# Side-chain replacements in a nanobody directed at RlmH

The target is RlmH from Eubacteriales, the enzyme that methylates a pseudouridine in 23S ribosomal RNA.

Target sequence: MQIKLIVVGNVKETFYQNKIEEFQKQINKKISIQLICLKDESIPKQTSETVIRKIKETEGEKILSQIQNTDYVAALCIDGKKMDNSKIKKSIATAEQRGKSSIAFVIGGSLGLSDAVVKRADEKISFSNMTFPHQLMRVMLMEVLADTICGK

The site comprises a short strand, the adjoining helix and several nearby loops. The binder is a 124-residue nanobody, numbered sequentially along its chain and not by an antibody scheme.

Starting sequence: QVQLQESGGGLVQAGGSLRLSCAASGRTSILSNVGWFRQAPGKEREFVATVHFPEDFIVYADFVKGRFTLSRDNAKNMVYLQMNSLKPEDTAVYYCGASTSGSARIRKSEVNYWGQGTQVTVSS

Here is the predicted structure of the unmutated complex.
């Protein structure tokens, strides 16, 4: 079993970049993790619902291009089931039981995930019902993954 | 806690203009977006326009078609909706809504704080 982390957009803050690298190194000691960073689409300063939907669809197509049938897909959505160490262990166990070669955690850009990505997902997970900046969500996910896999 | 207060509603003839104001107070730093919704009699409350933070971009409902302009004054925690070329179909109670959600479009179910609403009536 390996882990894919598919994210849209870049982390700009050096502190968060360093934390992500630190957690990735910790996780890689126990299980293979691949971090796939996709370029986000530009958001016009003033726009419409239709344009927003097209941007999300374009980002979603990029995400889907990184997903294989052998991937168990867990999408981070605000309306997903709450995530903790126990939930992560159950998700990994479910992926293994279904004969999947990897579990892919997917975090969208600032606009969120397209309907197509959500439909592809095997489950939806969430840190809370509250909004977090999308850049922070990947740091939080990697912390939970490190705790779960490295026995913290 | 966030409190929202609307003003600027009223009666106007078709083709006219109104400017709505929303004053936000309290812990406004927790908000990811602020904007306007409307509810016509017998209809569900629908999205009109929102400004999103920290990117500071504005999303309009498709029916707006350039007739409405959302703007804000950060120093005063004010959000404005300039409504031009008003039609009788724009008659509704207009609500200021704010959310801590990172979603680019505010669904009414994602709004955490509502104002009391201000009536806009457009006569033919």
């Amino acid at each position: 079993m390996q882990i894919k982390l598919i994210v849209v957009g870049n982390v700009k803050e050096t502190f968060y970049q360093n934390k992500i690298e630190e957690f990735q190194k910790q996780i890689n000691k126990k299980i293979s993790i691949q971090l796939i960073c996709l370029k986000d689409e530009s958001i016009p300063k003033q726009t419409s619902e239709t344009v927003i939907r097209k941007i999300k669809e374009t980002e979603g197509e990029k995400i889907l291009s990184q997903i294989q049938n052998t991937d168990y897909v867990a999408a981070l959505c605000i309306d997903g089931k709450k995530m903790d160490n126990s939930k992560i262990k159950k998700s990994i166990a479910t992926a293994e039981q279904r004969g999947k070669s990897s579990i892919a955690f997917v975090i969208g850009g600032s606009l969120g995930l397209s309907d197509a990505v959500v439909k592809r997902a095997d489950e939806k997970i969430s840190f809370s019902n509250m909004t977090f900046p999308h850049q922070l969500m990947r740091v939080m996910l990697m912390e939970v993954l490190a705790d779960t896999i490295c026995g913290k | 806690q966030v409190q929202l207060q609307e003003s600027g509603g009223g009666l106007v003839q078709a083709g006219g203009s109104l400017r709505l104001s929303c004053a936000a107070s309290g812990r406004t730093s927790i908000l990811s977006n602020v904007g306007w919704f409307r509810q016509a009699p017998g209809k569900e409350r629908e999205f009109v326009a929102t400004v999103h933070f920290p990117e500071d971009f504005i999303v309009y409902a498709d029916f707006v078609k350039g007739r409405f302009t959302l703007s804000r004054d950060n120093a005063k925690n004010m959000v404005y909706l300039q409504m031009n070329s008003l039609k009788p179909e724009d008659t509704a109670v207009y609500y200021c809504g704010a959310s801590t959600s990172g979603s680019a479009r505010i669904r009414k179910s994602e709004v955490n704080y509502w104002g009391q609403g201000t009536q806009v009536t457009v006569s033919s």

At the outset, the binder's CDR2 and adjacent framework pair with the target's backbone between Lys45 and Glu49, while CDR3 reaches target Leu111 and Thr131. All structures and binding outcomes here are computational predictions, not measurements. Each round makes one replacement in the working design, the best design so far.

## 1. I58L

Ile58 in CDR2 forms main-chain hydrogen bonds with target Lys45 and Thr47 and rests against Gln46. With I58L in place, predicted binding is weaker than for the working design. The variant has no reliable pose, but the β-branched isoleucine may better support the extended backbone needed for strand pairing.

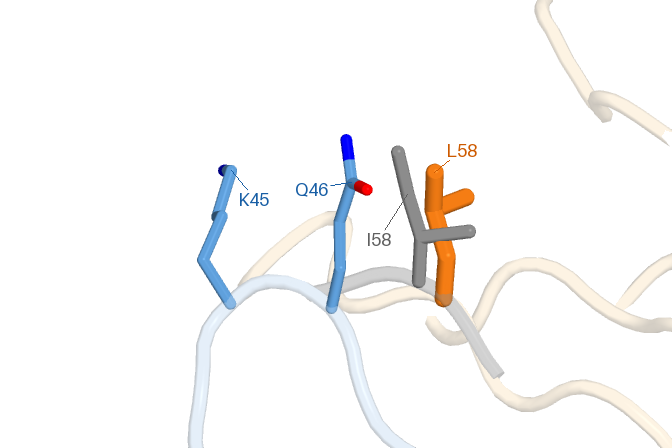
I58L is shown with the old side chain in gray, the new one in orange, and target Lys45 and Gln46 in blue. Throughout, dashed lines are the polar contacts of just the one model drawn; the description keeps to bonds found in a majority of the models.

## 2. F57E

Phe57 in CDR2 lies against target Ile43, Lys45 and Leu111. F57E is expected to weaken the complex. No dependable binding geometry emerges, plausibly because a carboxylate is costly to bury among aliphatic groups, even with a lysine nearby.

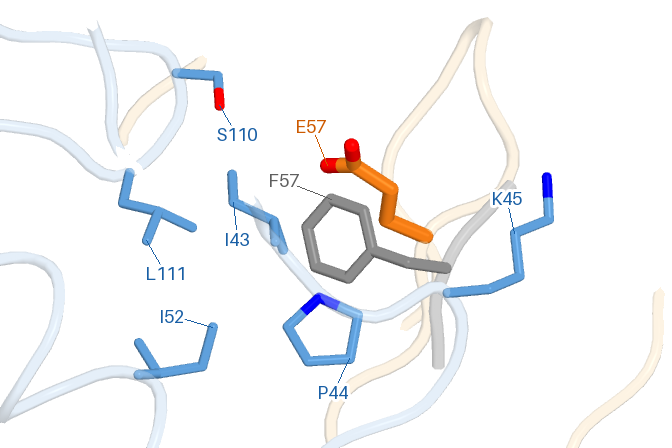
F57E is shown with target Ile43, Lys45 and Leu111.

## 3. F57M

F57M puts a flexible thioether where the ring meets target Ile43, Lys45 and Leu111. Against the working design, the predicted result is a tie, and Phe57 stays. Methionine keeps Ile43 and trades the other contacts for target Ile52, while binder Thr100 loses its backbone hydrogen bond to target Thr131. A nonpolar side chain of similar size apparently suffices.

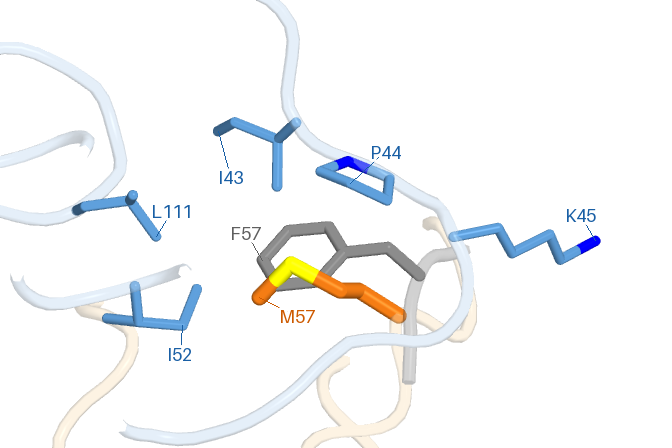
F57M is shown with target Ile43, Lys45, Ile52 and Leu111.

## 4. F57P

F57P places proline at the same patch of target Ile43, Lys45 and Leu111. Taken on its own, it appears to disfavor modelled binding. The binder cannot be placed with confidence; proline's short reach and constrained backbone probably suit neither the patch nor the neighboring strand pairing.

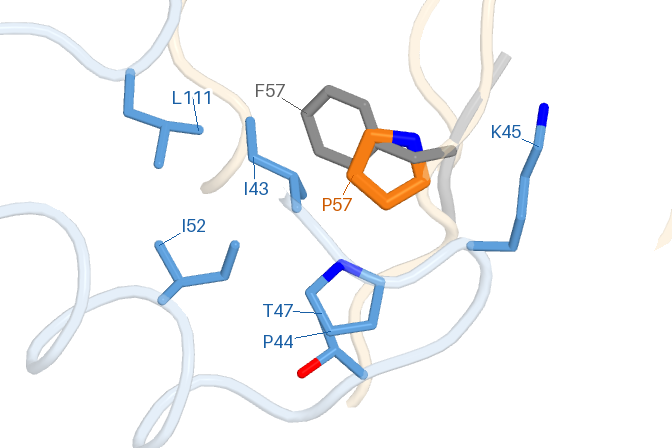
F57P is shown with target Ile43, Lys45, Thr47 and Leu111.

## 5. G102L

Gly102 in CDR3 hydrogen-bonds through its backbone to target Thr131. Under G102L, the interface is predicted to become weaker. The new contacts are uncertain, but adding a side chain may crowd the target or restrict the loop's shape.

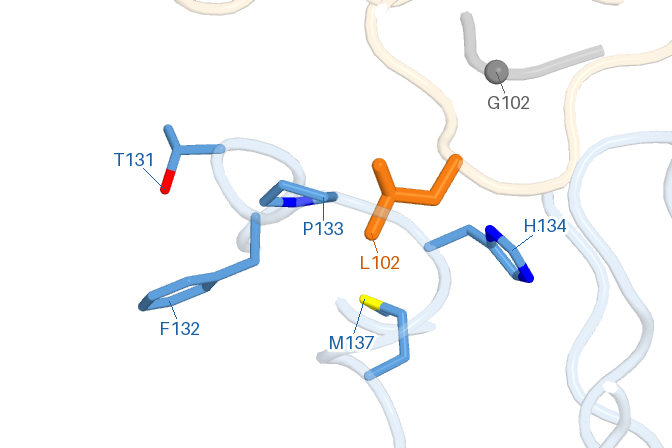
G102L is shown with target Thr131, Phe132, Pro133, His134 and Met137.

## 6. F57W

F57W enlarges the ring that contacts target Ile43, Lys45 and Leu111. Once it is made, the binder is expected to grip more loosely than the working design does. No convincing pose results. Since methionine is tolerated, the patch seems to accept nonpolar groups only within limits of size and shape.

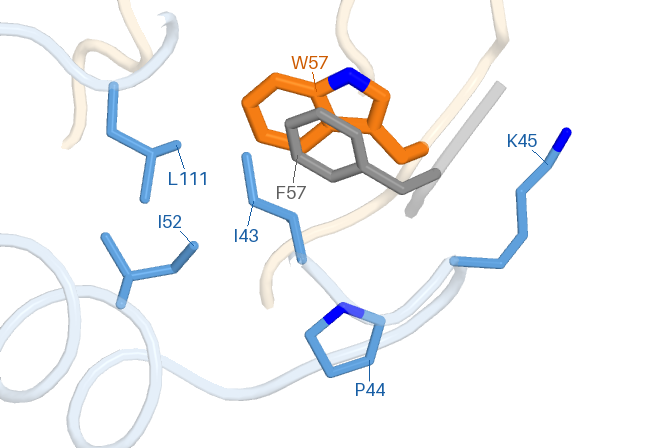
F57W is shown with target Ile43, Lys45, Ile52 and Leu111.

## 7. G102A

G102A adds a methyl group where the binder's backbone bonds to target Thr131. With it in place, computed binding is weaker than for the working design, and the pose is unresolved. That alanine and leucine both fare poorly suggests a need for glycine itself, for either its close approach or its backbone freedom.

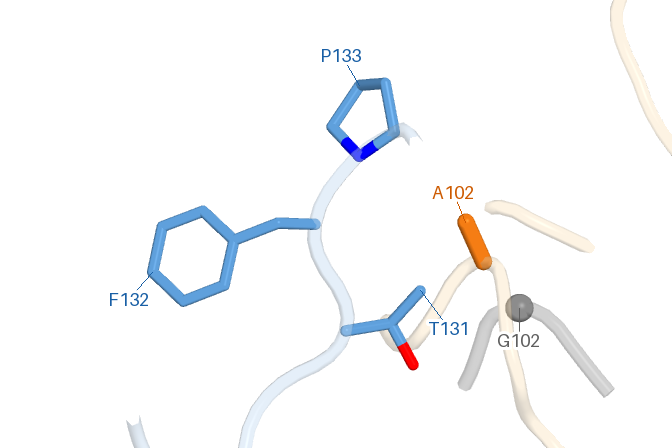
G102A is laid onto the earlier design's pose, beside target Thr131, Phe132 and Pro133.

## 8. S32P

Ser32 in CDR1 only grazes target Thr131. S32P is expected to weaken the complex. The variant lacks a trustworthy pose, and so marginal a contact does not explain the result; proline may distort the binder's own loop.

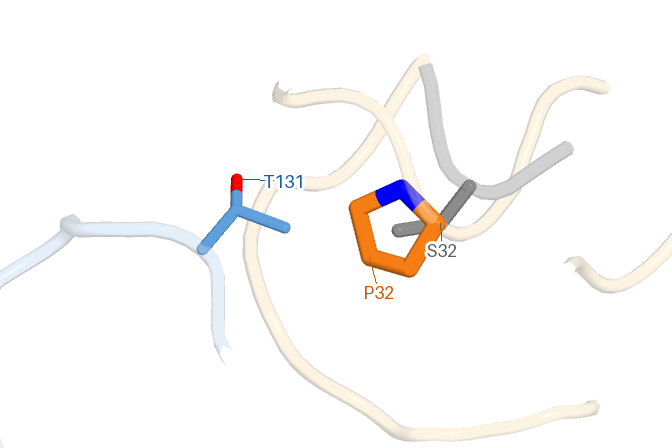
S32P is shown with target Thr131.

## 9. E55R

Glu55 in CDR2 makes only glancing contact with target Lys45 and Ser110. Comparing E55R with the working design, the predicted advantage goes to the variant, which is carried forward.

Arg55 lies against target Ser110 and hydrogen-bonds to it, probably helped by its long reach and donor groups. This seems to outweigh the loss of binder Thr100's backbone bond to target Thr131 and of binder Ala104's contact with target Leu111.

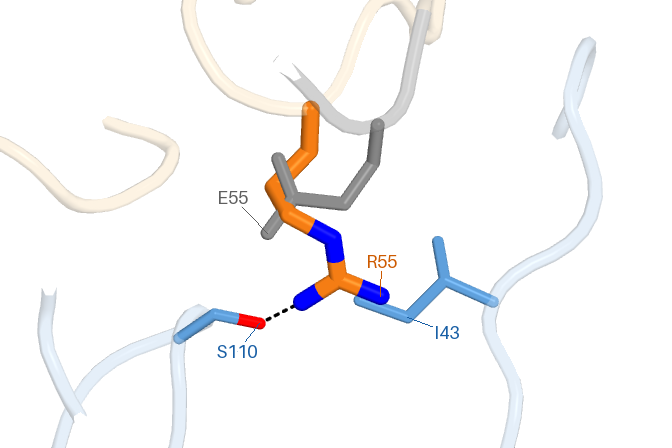
E55R is shown with target Ile43 and Ser110.

## 10. S103Y

Ser103 in CDR3 brushes target Ser110, Leu111 and Gly112. Taken on its own, S103Y appears to favor predicted binding, and it joins E55R in the working design. Tyrosine settles against target Ser110 and Gly112. A glycine-rich loop leaves its backbone accessible, and a broad ring likely covers that surface better than serine can.

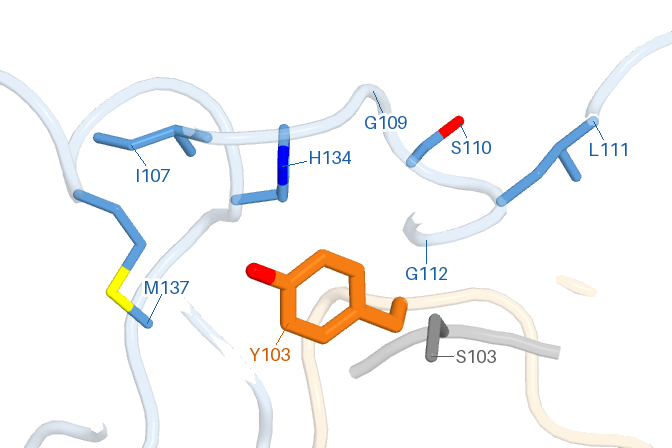
S103Y is shown with target Gly109, Ser110, Leu111, Gly112, His134 and Met137.

## 11. S99T

Ser99 in CDR3 has no persistent contact with the target. Under S99T, the modelled interface becomes neither stronger nor weaker, so serine is retained. Threonine also finds no steady partner, which probably explains why its extra methyl group matters little.

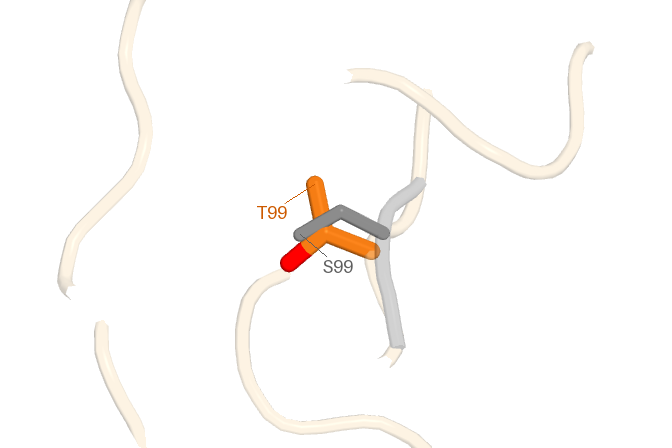
S99T is shown with no target residue close enough to draw.

## 12. R107S

Arg107 in CDR3 also lacks a steady target partner. Once R107S is made, the binder is predicted to grip about as tightly as the working design, and arginine stays. Serine makes no lasting contact either. A main-chain hydrogen bond appears between binder Gly102 and target Met130, without evident benefit.

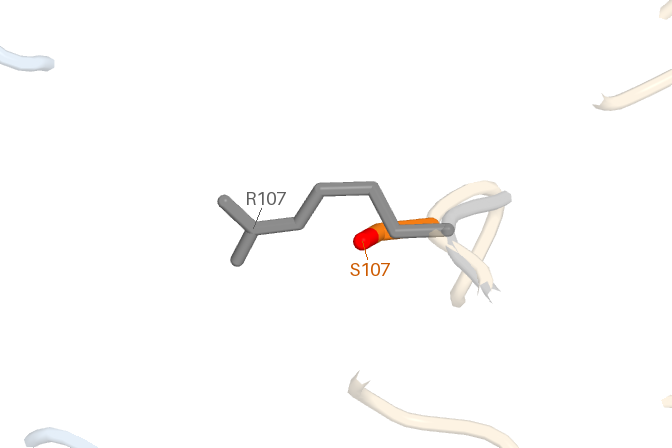
R107S is shown with no target residue near enough to include.

## 13. A104I

In the working design, Ala104 of CDR3 shares a main-chain hydrogen bond with target Ser110. With A104I in place, predicted binding is weaker.

Isoleucine presses against target Ser110 and Leu111, but the main-chain bond is gone. Binder Arg55 also loses its hydrogen bond to the backbone of target Glu41 and its contact with Ile43. The added bulk may displace interactions worth more than the packing it supplies.

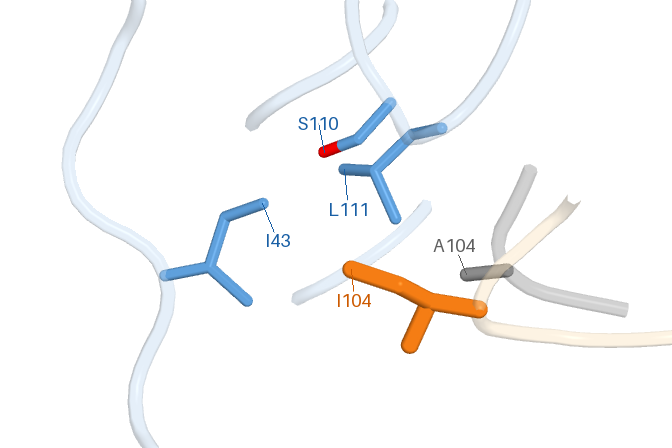
A104I is shown with target Ile43, Ser110 and Leu111.

## 14. T100N

Thr100 in CDR3 now only skims target Thr131. T100N is expected to leave the strength of the complex about unchanged and is not adopted. Asparagine sits more fully against Thr131, and binder Ile106 gains contact with target Glu49, but these additions apparently contribute little.

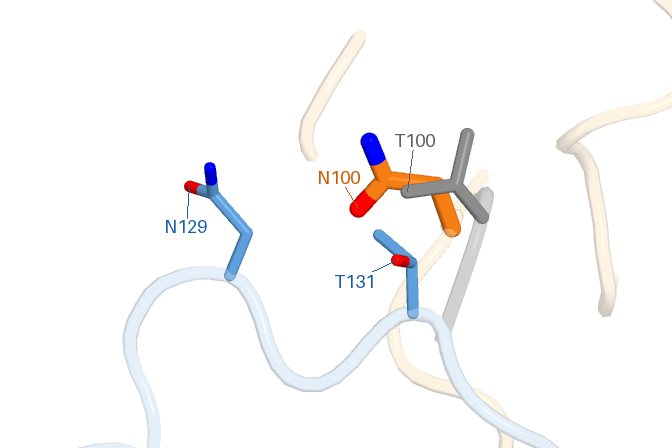
T100N is shown with target Asn129 and Thr131.

## 15. R55N

Binder Arg55 by now forms a salt bridge with target Asp40, hydrogen-bonds to Ser110 and the Glu41 backbone, and lies along Ile43 and Ser110. Between R55N and the working design, the computed advantage rests with the working design. Asparagine scarcely reaches Ser110. As glutamate also makes little contact here, length and positive charge both seem useful.

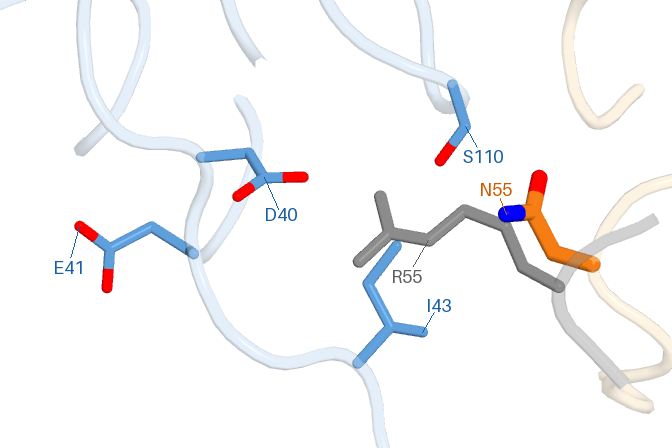
R55N is shown with target Asp40, Glu41, Ile43 and Ser110.

## 16. R105M

Arg105 in CDR3 lightly touches target Ile78. Taken on its own, R105M appears to favor computed binding, and it is kept.

Methionine itself has no steady target contact. Elsewhere, binder Tyr103 gains contact with target Ile78, and binder Arg107 forms a salt bridge with target Asp115. Binder Arg55 loses its bond to the target's Glu41 backbone, and binder Tyr60 its contact with target Gln46. The benefit is presumably indirect, perhaps arising from a shift in CDR3.

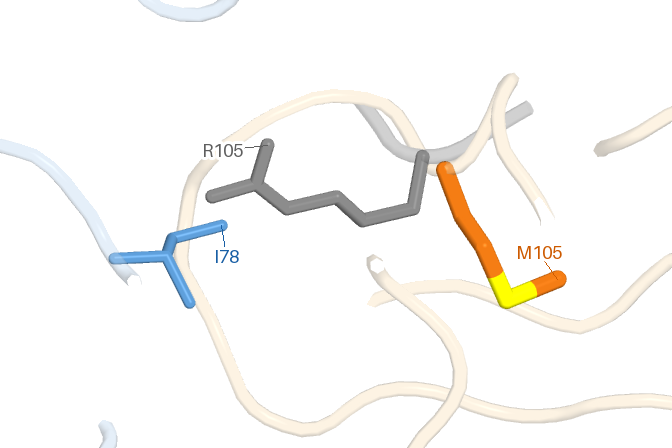
R105M is shown with target Ile78.

## The resulting design and the target's preferences

The best design combines E55R, S103Y and R105M. Its predicted binding is far better than that of the starting design, although confidence in the modelled interface is moderate.

Final sequence: QVQLQESGGGLVQAGGSLRLSCAASGRTSILSNVGWFRQAPGKEREFVATVHFPRDFIVYADFVKGRFTLSRDNAKNMVYLQMNSLKPEDTAVYYCGASTSGYAMIRKSEVNYWGQGTQVTVSS

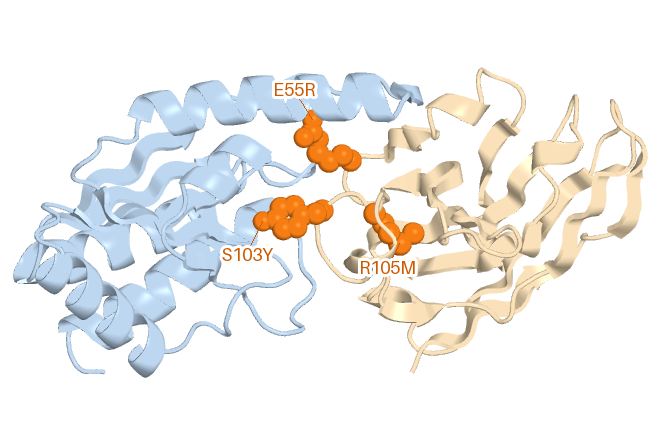
The final complex shows the target in pale blue and the binder in pale orange, with the side chains from E55R, S103Y and R105M as orange spheres.

The predictions favor a binder whose Ile58 and Tyr60 pair with the target's backbone along Lys45 to Glu49, with isoleucine preferred to leucine at 58. Binder position 57 suits a moderately sized nonpolar side chain, phenylalanine or methionine, against target Ile43. Position 55 suits a long, positive side chain that reaches target Asp40 and Ser110.

In CDR3, the predictions favor glycine at 102, tyrosine at 103 over the target's glycine-rich loop, and a small alanine at 104 that bonds through its backbone to target Ser110. Methionine is preferred to arginine at 105, while the replacements tried at 99, 100 and 107 make little difference. The choices to avoid, as modelled, are glutamate, proline or tryptophan at 57, proline at 32, glutamate or asparagine at 55, and added bulk at 102 or 104.